# Designing an antibody Fv against a Gcp-like domain

The target is a Gcp-like domain-containing protein from Candidatus Levybacteria.

Target sequence: MVRLTIDTTDSAQVMVGLCIDEKEDKIVQDVERGNSQKVLLLIDTLLKQNRLHPTEIDEVEVNSGPGSFTGIKVGVSLANALGFALNVPVNGGISAKPKYE

Starting heavy (HC) and light (LC) variable domains, each numbered sequentially: VH: EVQLQESGPSLVKPSQTLSLTCSVTGDLVSSAAWSWIRKFPGNKLEYMGYIRADGKTNYHPSLKSRISITRDTSKNQYYLQLNSVTTEDTATYYCASLTDIVWGAGTTVTVSS VL: DIVLTQSPATLSVTPGDSVSLSCRASQSVMLQLHWYQQKSHESPRLLIKYISQRDSGIPSRFSGSGSGTDFTLSINSVETEDFGMYFCQQALSKTITFGGGTKLEIK

In silico complex, binder last:
């Protein structure tokens, strides 16, 4: 079981995580402003560190908020795009819904 | 450095099972994902499937009823089995590391009576 | 399946010309787009990974660009050793697919 976790709700940092059965790994990076390309690069880095290919992701979890409006939009949109492409659940369902504050 | 070498028959008769072996050096078969890819005479490439580090497999839907990818971690090898072959299965078969994006040299298999 | 459409099918050039090869995906492949070169009687050689990252040992005349669904492999000043087939590959979906290829030939 491989679960990808994305949290972009904080305007000052981005977090991506992997849970591989009993093992967890994550990257937290300070950013002035996150965008989907930066988050994708972090996801790719984390997968490579764990010798995984993106097609091996079994589910996606994303922090849908509350938090930074722009950050939530980036993270939720990215997670939903990944879930669609990989045909895997996002937050246990078809897609995540943003929760703005 | 990861290296992969295909081995198996160069000629298989229609309706038989094609069996190929990939020998891996420079990495453990159990620690990465490994794939089989084939190139048809018209230069079309087909990604046949892969086996994950956890042993789970994923196959191209058109091959799902006939393909099996397995591994032997003690020999550091993984295998392709393609059942009920026809002349349309004539191709060059490659093993490849999905994780490191490294390919073997390929082995040409002809399916002919 | 994610369909990759490469164009043109054949491209005839003189050494020294600069060329661009197109790959279009039927849906977004994010960063998971790779380019391969295959010369006669050789296995495919990875040129560009993740849209724009040259693989180790690949000459700087090769570059990749694009995003989402539209991707380009560029060869600046083609050399005689560059002719052969070029394939794009998407590796995002669980059914990994290749484009149909572009044949680069010397005019």
């Amino acid at each position: 079981m491989v679960r990808l976790t994305i949290d972009t709700t904080d305007s000052a940092q981005v977090m991506v995580g992997l849970c591989i059965d009993e093992k967890e790994d994550k990257i937290v990076q300070d950013v002035e402003r996150g965008n989907s390309q930066k988050v994708l690069l972090l996801i790719d880095t984390l997968l490579k560190q764990n010798r995984l290919h993106p097609t091996e992701i079994d589910e996606v979890e994303v922090n849908s908020g509350p938090g930074s409006f722009t950050g939530i939009k980036v993270g939720v949109s990215l997670a939903n795009a990944l879930g669609f492409a990989l045909n895997v659940p996002v937050n246990g369902g078809i897609s995540a819904k943003p929760k703005y504050e | 450095e990861v290296q992969l070498q295909e081995s198996g028959p160069s000629l298989v008769k229609p309706s038989q099972t094609l069996s190929l072996t990939c020998s891996v050096t420079g990495d453990l078969v159990s620690s990465a994902a490994w794939s089989w890819i084939r190139k048809f005479p018209g230069n079309k490439l087909e990604y046949m499937g892969y086996i994950r580090a956890d042993g789970k497999t994923n196959y191209h839907p058109s091959l799902k009823s006939r393909i099996s990818i397995t591994r032997d971690t003690s020999k550091n090898q993984y295998y392709l089995q393609l059942n009920s072959v026809t002349t349309e299965d004539t191709a060059t078969y490659y093993c490849a590391s999905l994780t490191d994006i490294v390919w073997g040299a390929g082995t040409t298999v002809t399916v002919s009576s | 399946d994610i369909v990759l459409t490469q164009s043109p099918a054949t491209l005839s050039v003189t050494p020294g010309d600069s060329v661009s090869l197109s790959c279009r995906a039927s849906q977004s492949v994010m960063l998971q787009l790779h380019w391969y070169q295959q010369k006669s009687h050789e296995s495919p050689r990875l040129l560009i990974k993740y849209i724009s990252q040259r693989d180790s040992g690949i000459p700087s005349r090769f570059s990749g660009s694009g995003s989402g669904t539209d991707f380009t492999l560029s060869i600046n000043s083609v050399e005689t050793e560059d002719f052969g087939m070029y394939f794009c590959q998407q590796a995002l979906s669980k059914t990994i697919t290749f484009g149909g290829g572009t044949k680069l030939e010397i005019k």

All structures here are computer models, and the binding outcomes are predicted from them rather than measured.

## The heavy chain and the loop around target Arg51

The first mutant is HC Thr99Val, and predicted affinity rises, making it the current lead. In CDR-H3, the threonine rests against target Arg51, whereas the valine lies against Leu52 and His53 of the same loop. (Residues without HC or LC belong to the target.) Valine keeps threonine's branched shape but replaces its hydroxyl with a methyl, which probably suits these neighbors better.

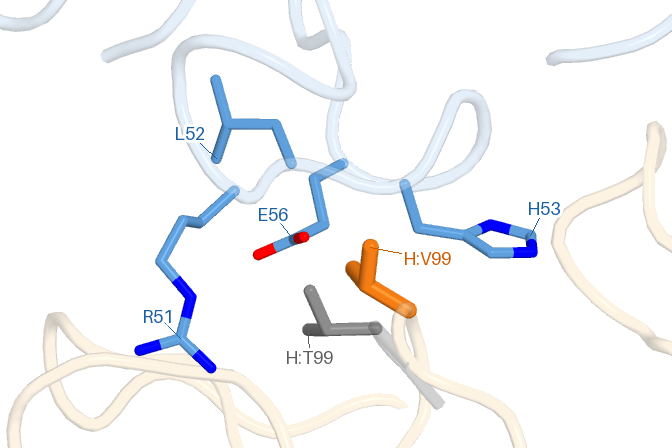
HC Thr99Val beside Arg51, Leu52, His53 and Glu56, with the old side chain gray, the new one orange and target residues blue. Only one of the repeated predictions is pictured each time, with dashes for its possible hydrogen bonds; some don't hold up in repeat predictions, and the text doesn't count them.

With HC Asp27Lys + Asp54Ser, computed binding goes down sharply, and the model finds no reliable complex. In the lead, HC Asp27 of CDR-H1 forms a salt bridge with Arg51, while HC Asp54 of CDR-H2 only grazes Met1. Placing a positive lysine opposite an arginine is the likelier problem, though the pair is not separated.

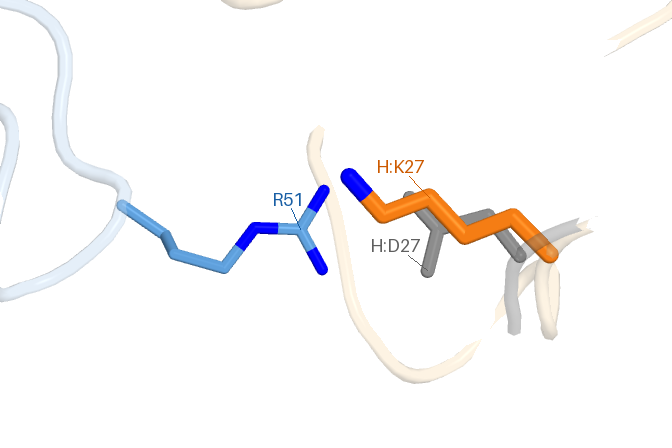
HC Asp27Lys near Arg51, with the mutant overlaid on the earlier pose.

HC Ala53Lys + Val99Asp is less likely to bind, by the model. In CDR-H2, where alanine makes no lasting contact, the lysine lies against Leu52, hydrogen-bonds to the Asn50 backbone and uses its own backbone to bond with Glu56. The aspartate, however, gives up valine's packing and only brushes His53, and LC Lys94 leaves Thr55. These losses appear to outweigh the gains.

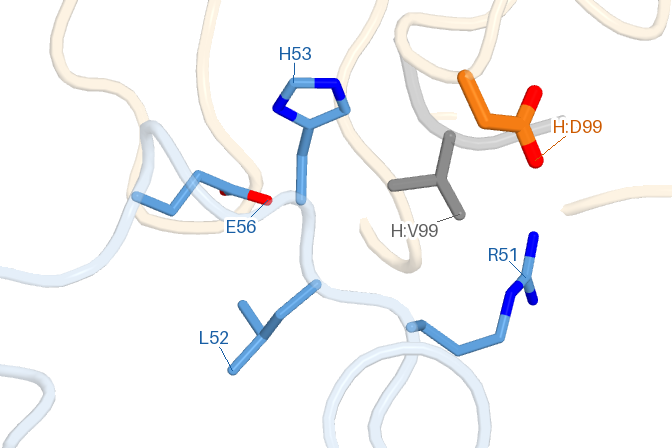
HC Val99Asp beside Arg51, Leu52, His53 and Glu56.

For HC Val99Asp + LC Met30Phe, predicted affinity falls steeply, with no dependable pose. The lead's LC Met30, in CDR-L1, sits on a helical patch formed by Leu40, Ala81 and Leu82. Phenylalanine preserves that nonpolar character, so suspicion falls on the aspartate shared with the previous mutant, without proof.

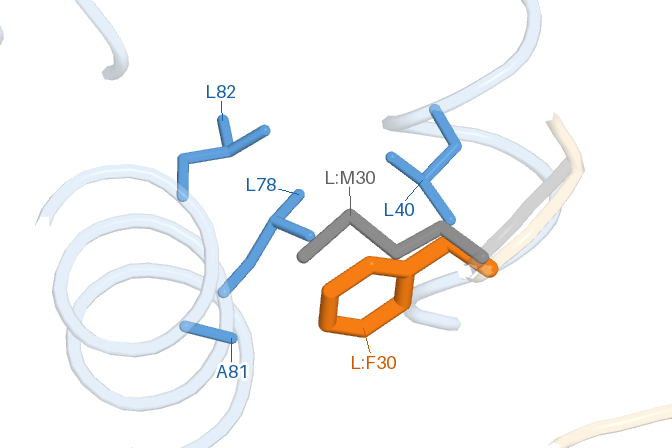
LC Met30Phe near Leu40, Leu78, Ala81 and Leu82, with the mutant overlaid on the earlier pose.

HC Val99Ser is predicted to be very harmful, and the model cannot place the binder with confidence. Serine is uncharged, so charge is not the only concern here. Since threonine supports a complex and serine does not, a branched side chain seems necessary to fill the space beside Leu52 and His53.

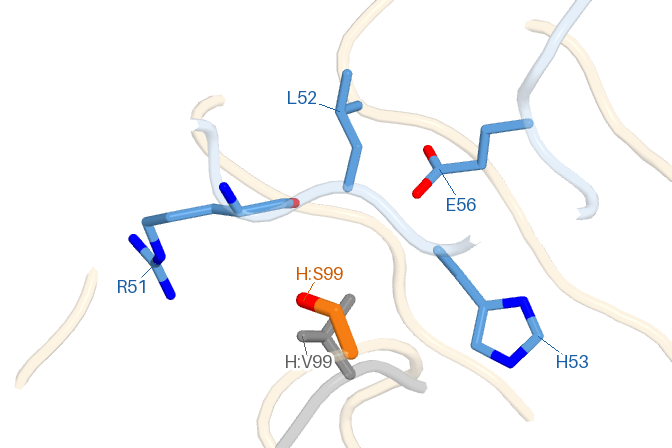
HC Val99Ser beside Arg51, Leu52, His53 and Glu56.

## Around target Thr55 and Glu56

Computed binding goes down with HC Tyr50Trp + Asp54Asn. HC Tyr50, in CDR-H2, hydrogen-bonds to both the side chain and the backbone of Thr55. Tryptophan still leans on Thr55, but lacks the hydroxyl and makes neither bond. The asparagine merely loses a glancing contact with Met1, so the missing hydrogen bonds are the more plausible cause.

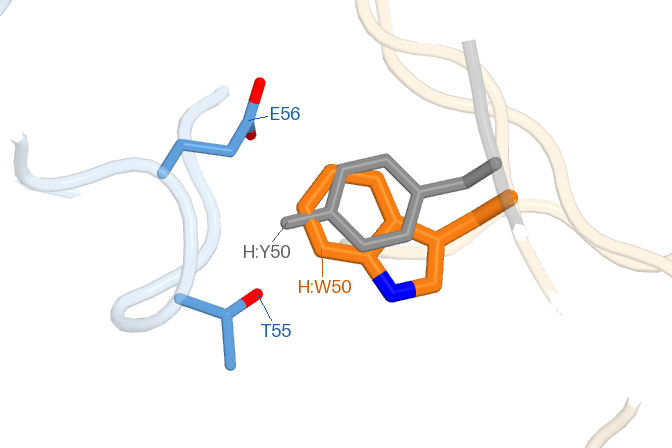
HC Tyr50Trp beside Thr55 and Glu56.

LC Lys94Gly is much less likely to bind, by the model, and yields no trustworthy complex. The lysine, in CDR-L3, lies against Thr55. That modest contact hardly explains so large a loss; glycine may also make the loop too flexible to hold its shape.

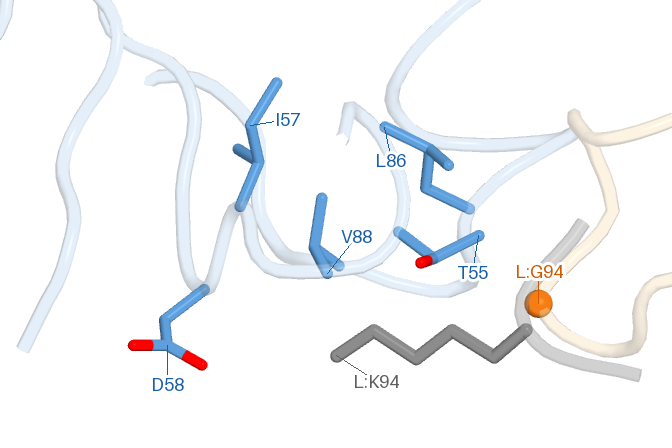
LC Lys94Gly near Thr55, Ile57, Asp58, Leu86 and Val88.

HC Arg52Glu + LC Ser93Met sends predicted affinity far down, again without a credible pose. HC Arg52, in CDR-H2, forms salt bridges with Glu56 and Asp58, packs along Glu56 and hydrogen-bonds to its backbone. LC Ser93, in CDR-L3, only skims Thr55 and Ala85. Glutamate would face an acidic patch with the same charge, a likely explanation, although the methionine may contribute.

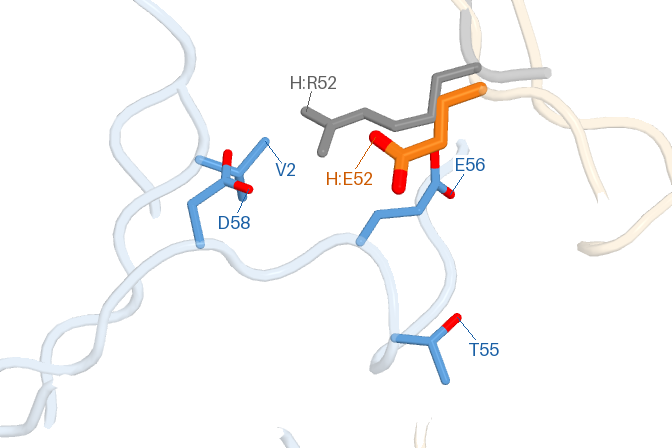
HC Arg52Glu near Val2, Thr55, Glu56 and Asp58.

## The helical patch and the neighboring loop

HC Ala53Lys + LC Met30Phe is predicted to be helpful and becomes the current lead, with HC Val99 retained. The lysine again reaches Asn50, Leu52 and Glu56, which alanine does not. The phenylalanine keeps methionine's contacts with Leu40, Ala81 and Leu82 and extends to Leu78, as a broad ring on a nonpolar surface might.

Elsewhere, LC Tyr50 moves from Asp44 to Lys48, LC Lys94 leaves Thr55, and HC Asp54 comes close to the similarly charged Asp58. Neither change can take sole credit, but both have earlier appeared alongside HC Val99Asp, which strengthens the case against that aspartate.

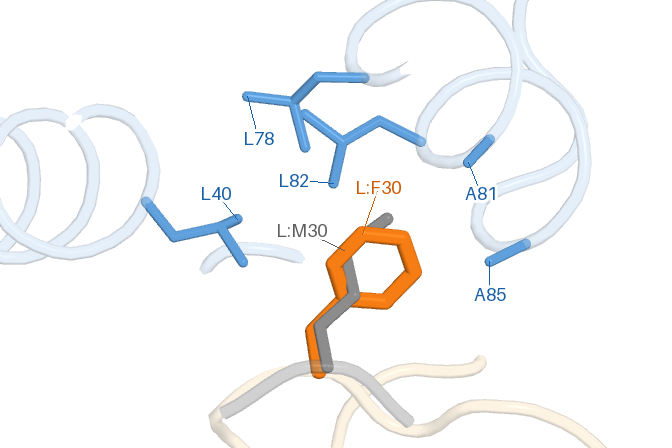
LC Met30Phe beside Leu40, Leu78, Ala81, Leu82 and Ala85.

With HC Asp54Tyr + LC Ala91Pro, predicted affinity falls. The tyrosine removes the charge near Asp58 and settles against Ile20 and Leu52. In CDR-L3, however, proline loses the backbone hydrogen bond from LC Ala91 to His53 and only grazes His53 and Thr55. LC Leu31 gains Gln37, but LC Phe30 loses Leu78 and LC Gln32 loses Pro54. Proline's rigid backbone may unsettle the light chain, masking any benefit from the tyrosine.

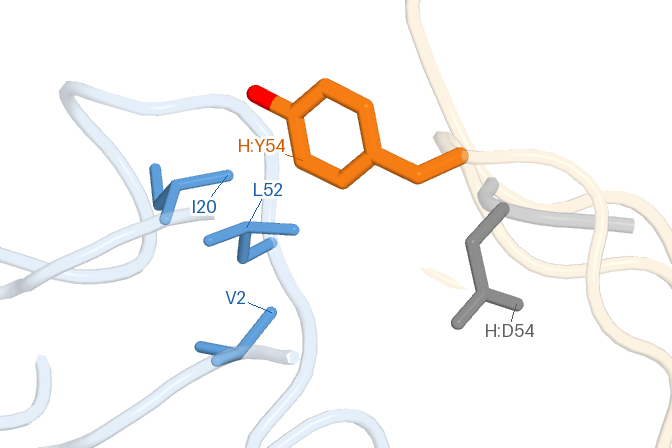
HC Asp54Tyr near Val2, Ile20 and Leu52.

HC Val99Asp by itself drives computed binding far down. Packing on Leu52 and His53 gives way to a negative charge near Glu56. HC Lys53 also loses Leu52, although LC Tyr50 regains Asp44. This mutant isolates the aspartate's cost, which probably combines repulsion with the loss of nonpolar contact.

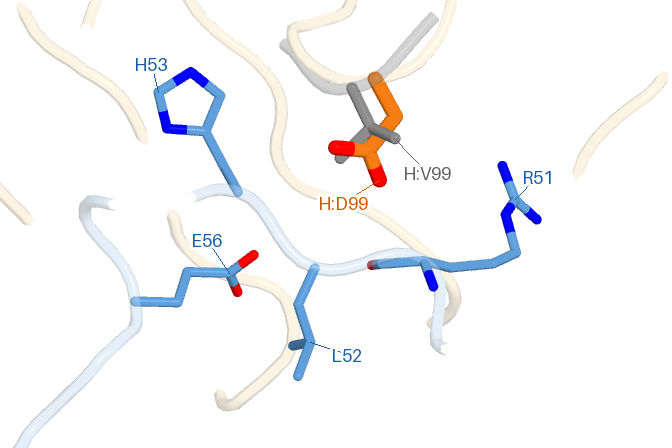
HC Val99Asp beside Arg51, Leu52, His53 and Glu56.

HC Ala33Lys + Val99Leu is predicted to be severely harmful, and no convincing complex emerges. HC Ala33, in CDR-H1, is just within reach of Glu56, so lysine might offer a salt bridge but may not have room. Leucine is nonpolar like valine, yet longer and branched farther out, and may fit poorly against Leu52 and His53. Either change could be responsible.

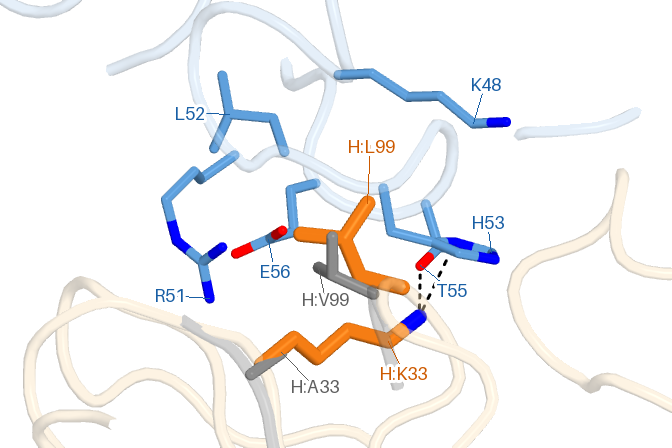
HC Val99Leu and HC Ala33Lys near Lys48, Arg51, Leu52, His53, Thr55 and Glu56.

LC Phe30Thr + Ser93Arg is far less likely to bind, by the model. Threonine abandons most of the helical patch and barely reaches Ala81, while arginine packs on Ala85, which serine only skims. The whole binder shifts: HC Arg52 loses its bond to the Glu56 backbone, and LC Leu31 leaves Leu41. New contacts, including a salt bridge from LC Lys49 to Asp44, do not compensate. The ring may serve as an anchor, though the arginine could also force the shift.

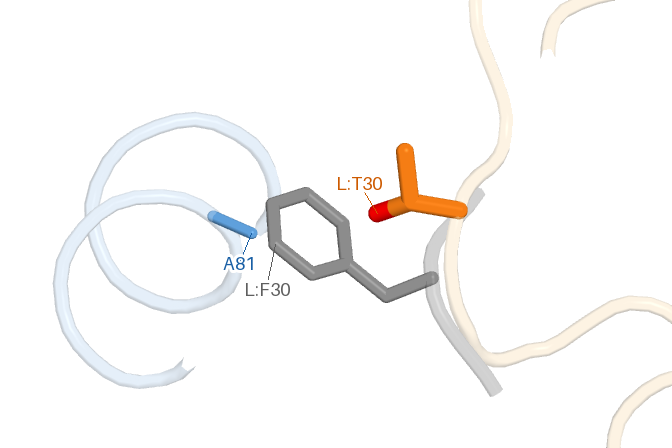
LC Phe30Thr near Ala81, with the earlier binder overlaid on the new pose.

## Either side of target His53

Computed binding goes up with HC Leu98Met, which joins the earlier accepted changes in the current lead. Both side chains pack on His53 from CDR-H3, so the contacts do not explain the gain. Flexible, unbranched methionine may simply fit the histidine ring more closely.

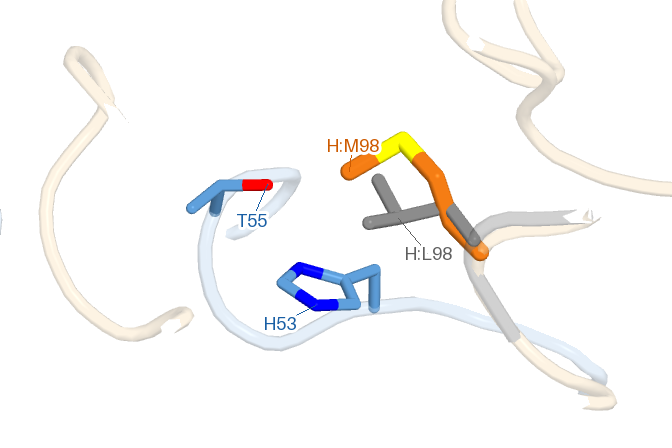
HC Leu98Met beside His53 and Thr55.

For LC Ala91Met, predicted affinity falls. Methionine adds side-chain packing on His53, but the backbone hydrogen bond to that residue disappears, and LC Leu31 loses Leu41. The proline mutant loses the same bond, suggesting that a small, ordinary residue here lets the backbone approach the histidine.

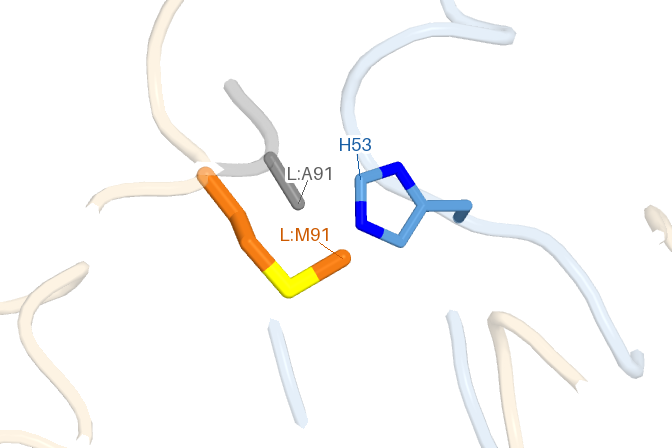
LC Ala91Met beside His53.

## The Leu40 to Lys48 helix and its surroundings

LC Phe30Arg is predicted to be harmful. Arginine keeps Ala81 but loses Leu40, Leu78 and Leu82. LC Leu31 also leaves Leu41, LC Ala91 loses its bond to His53, and LC Lys49 approaches the positive Lys48, while LC Tyr50 picks up Asp44. Taken with methionine and threonine, this suggests that the patch favors nonpolar bulk, for which length alone is no substitute.

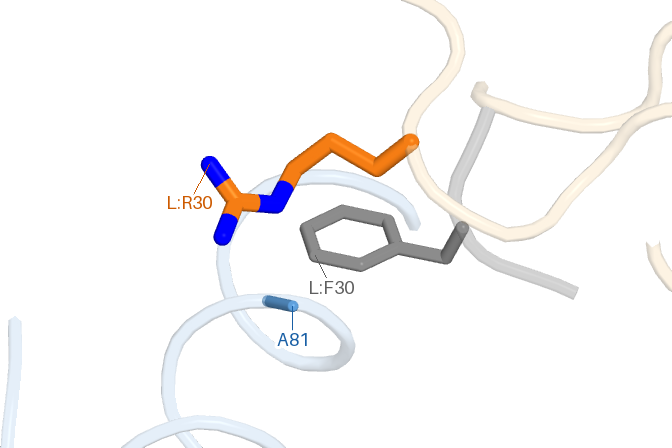
LC Phe30Arg near Ala81, with the earlier binder overlaid on the new pose.

HC Ser31Arg + LC Tyr50Arg leaves computed binding about the same, and the current lead stays. In CDR-H1, the new arginine only brushes Arg51, as serine does. In CDR-L2, tyrosine's packing on Lys48 is exchanged for packing and a salt bridge with Asp44. That arginine also sits near the like charge of Lys48, and LC Ala91 loses its bond to His53, so gains and losses may cancel.

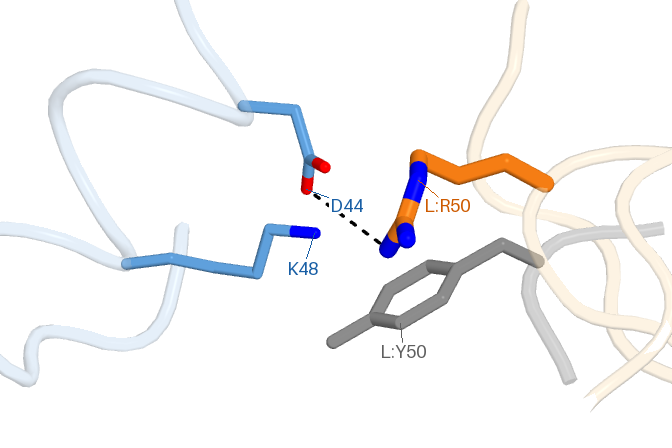
LC Tyr50Arg beside Asp44 and Lys48.

## Returning to target Thr55

HC Tyr50Ile is less likely to bind, by the model. Tyrosine both packs on Thr55 and hydrogen-bonds to it, whereas the shorter isoleucine scarcely reaches it. LC Lys94 gains contact with Thr55 and Leu86, without making up the difference. As with tryptophan, the result points to the value of a well-placed hydroxyl.

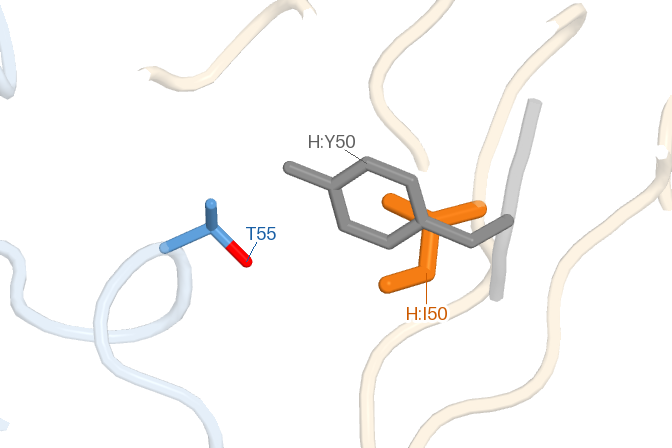
HC Tyr50Ile beside Thr55.

## What the target wants from a binder

The best design carries HC Ala53Lys + Leu98Met + Thr99Val + LC Met30Phe. Its predicted binding is far better than the starting design's, and its interface is modeled with confidence.

Its sequences are: VH: EVQLQESGPSLVKPSQTLSLTCSVTGDLVSSAAWSWIRKFPGNKLEYMGYIRKDGKTNYHPSLKSRISITRDTSKNQYYLQLNSVTTEDTATYYCASMVDIVWGAGTTVTVSS VL: DIVLTQSPATLSVTPGDSVSLSCRASQSVFLQLHWYQQKSHESPRLLIKYISQRDSGIPSRFSGSGSGTDFTLSINSVETEDFGMYFCQQALSKTITFGGGTKLEIK

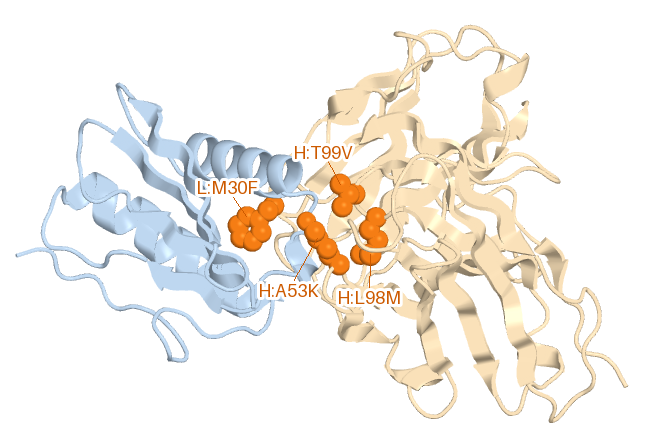
The final complex, with the target pale blue, the binder pale orange and side chains that differ from the start shown as orange spheres.

On the target's helical patch, the predictions favor a large nonpolar side chain at LC 30, with phenylalanine covering Leu40, Leu78, Ala81 and Leu82. LC Leu31 and LC Leu92 extend that contact to Leu41 and Ala85. Along the Arg51 to His53 loop, they favor compact, branched valine at HC 99, which in the final model rests on Arg51 and Leu52. Methionine at HC 98 and alanine at LC 91 hold His53 through packing and a backbone hydrogen bond, respectively.

The favored polar contacts pair HC Asp27 and HC Asp100 with Arg51, HC Arg52 with the acidic Glu56 and Asp58, and HC Tyr50 with Thr55. HC Lys53 adds hydrogen bonds to Asn50 and Glu56, although its benefit is seen only together with LC Phe30.

The predictions disfavor aspartate or serine at HC 99, arginine at LC 30, methionine at LC 91, glycine at LC 94 and loss of the tyrosine at HC 50. On the evidence of paired changes, they also argue against reversing the charge at HC 27 or HC 52, threonine at LC 30 and proline at LC 91.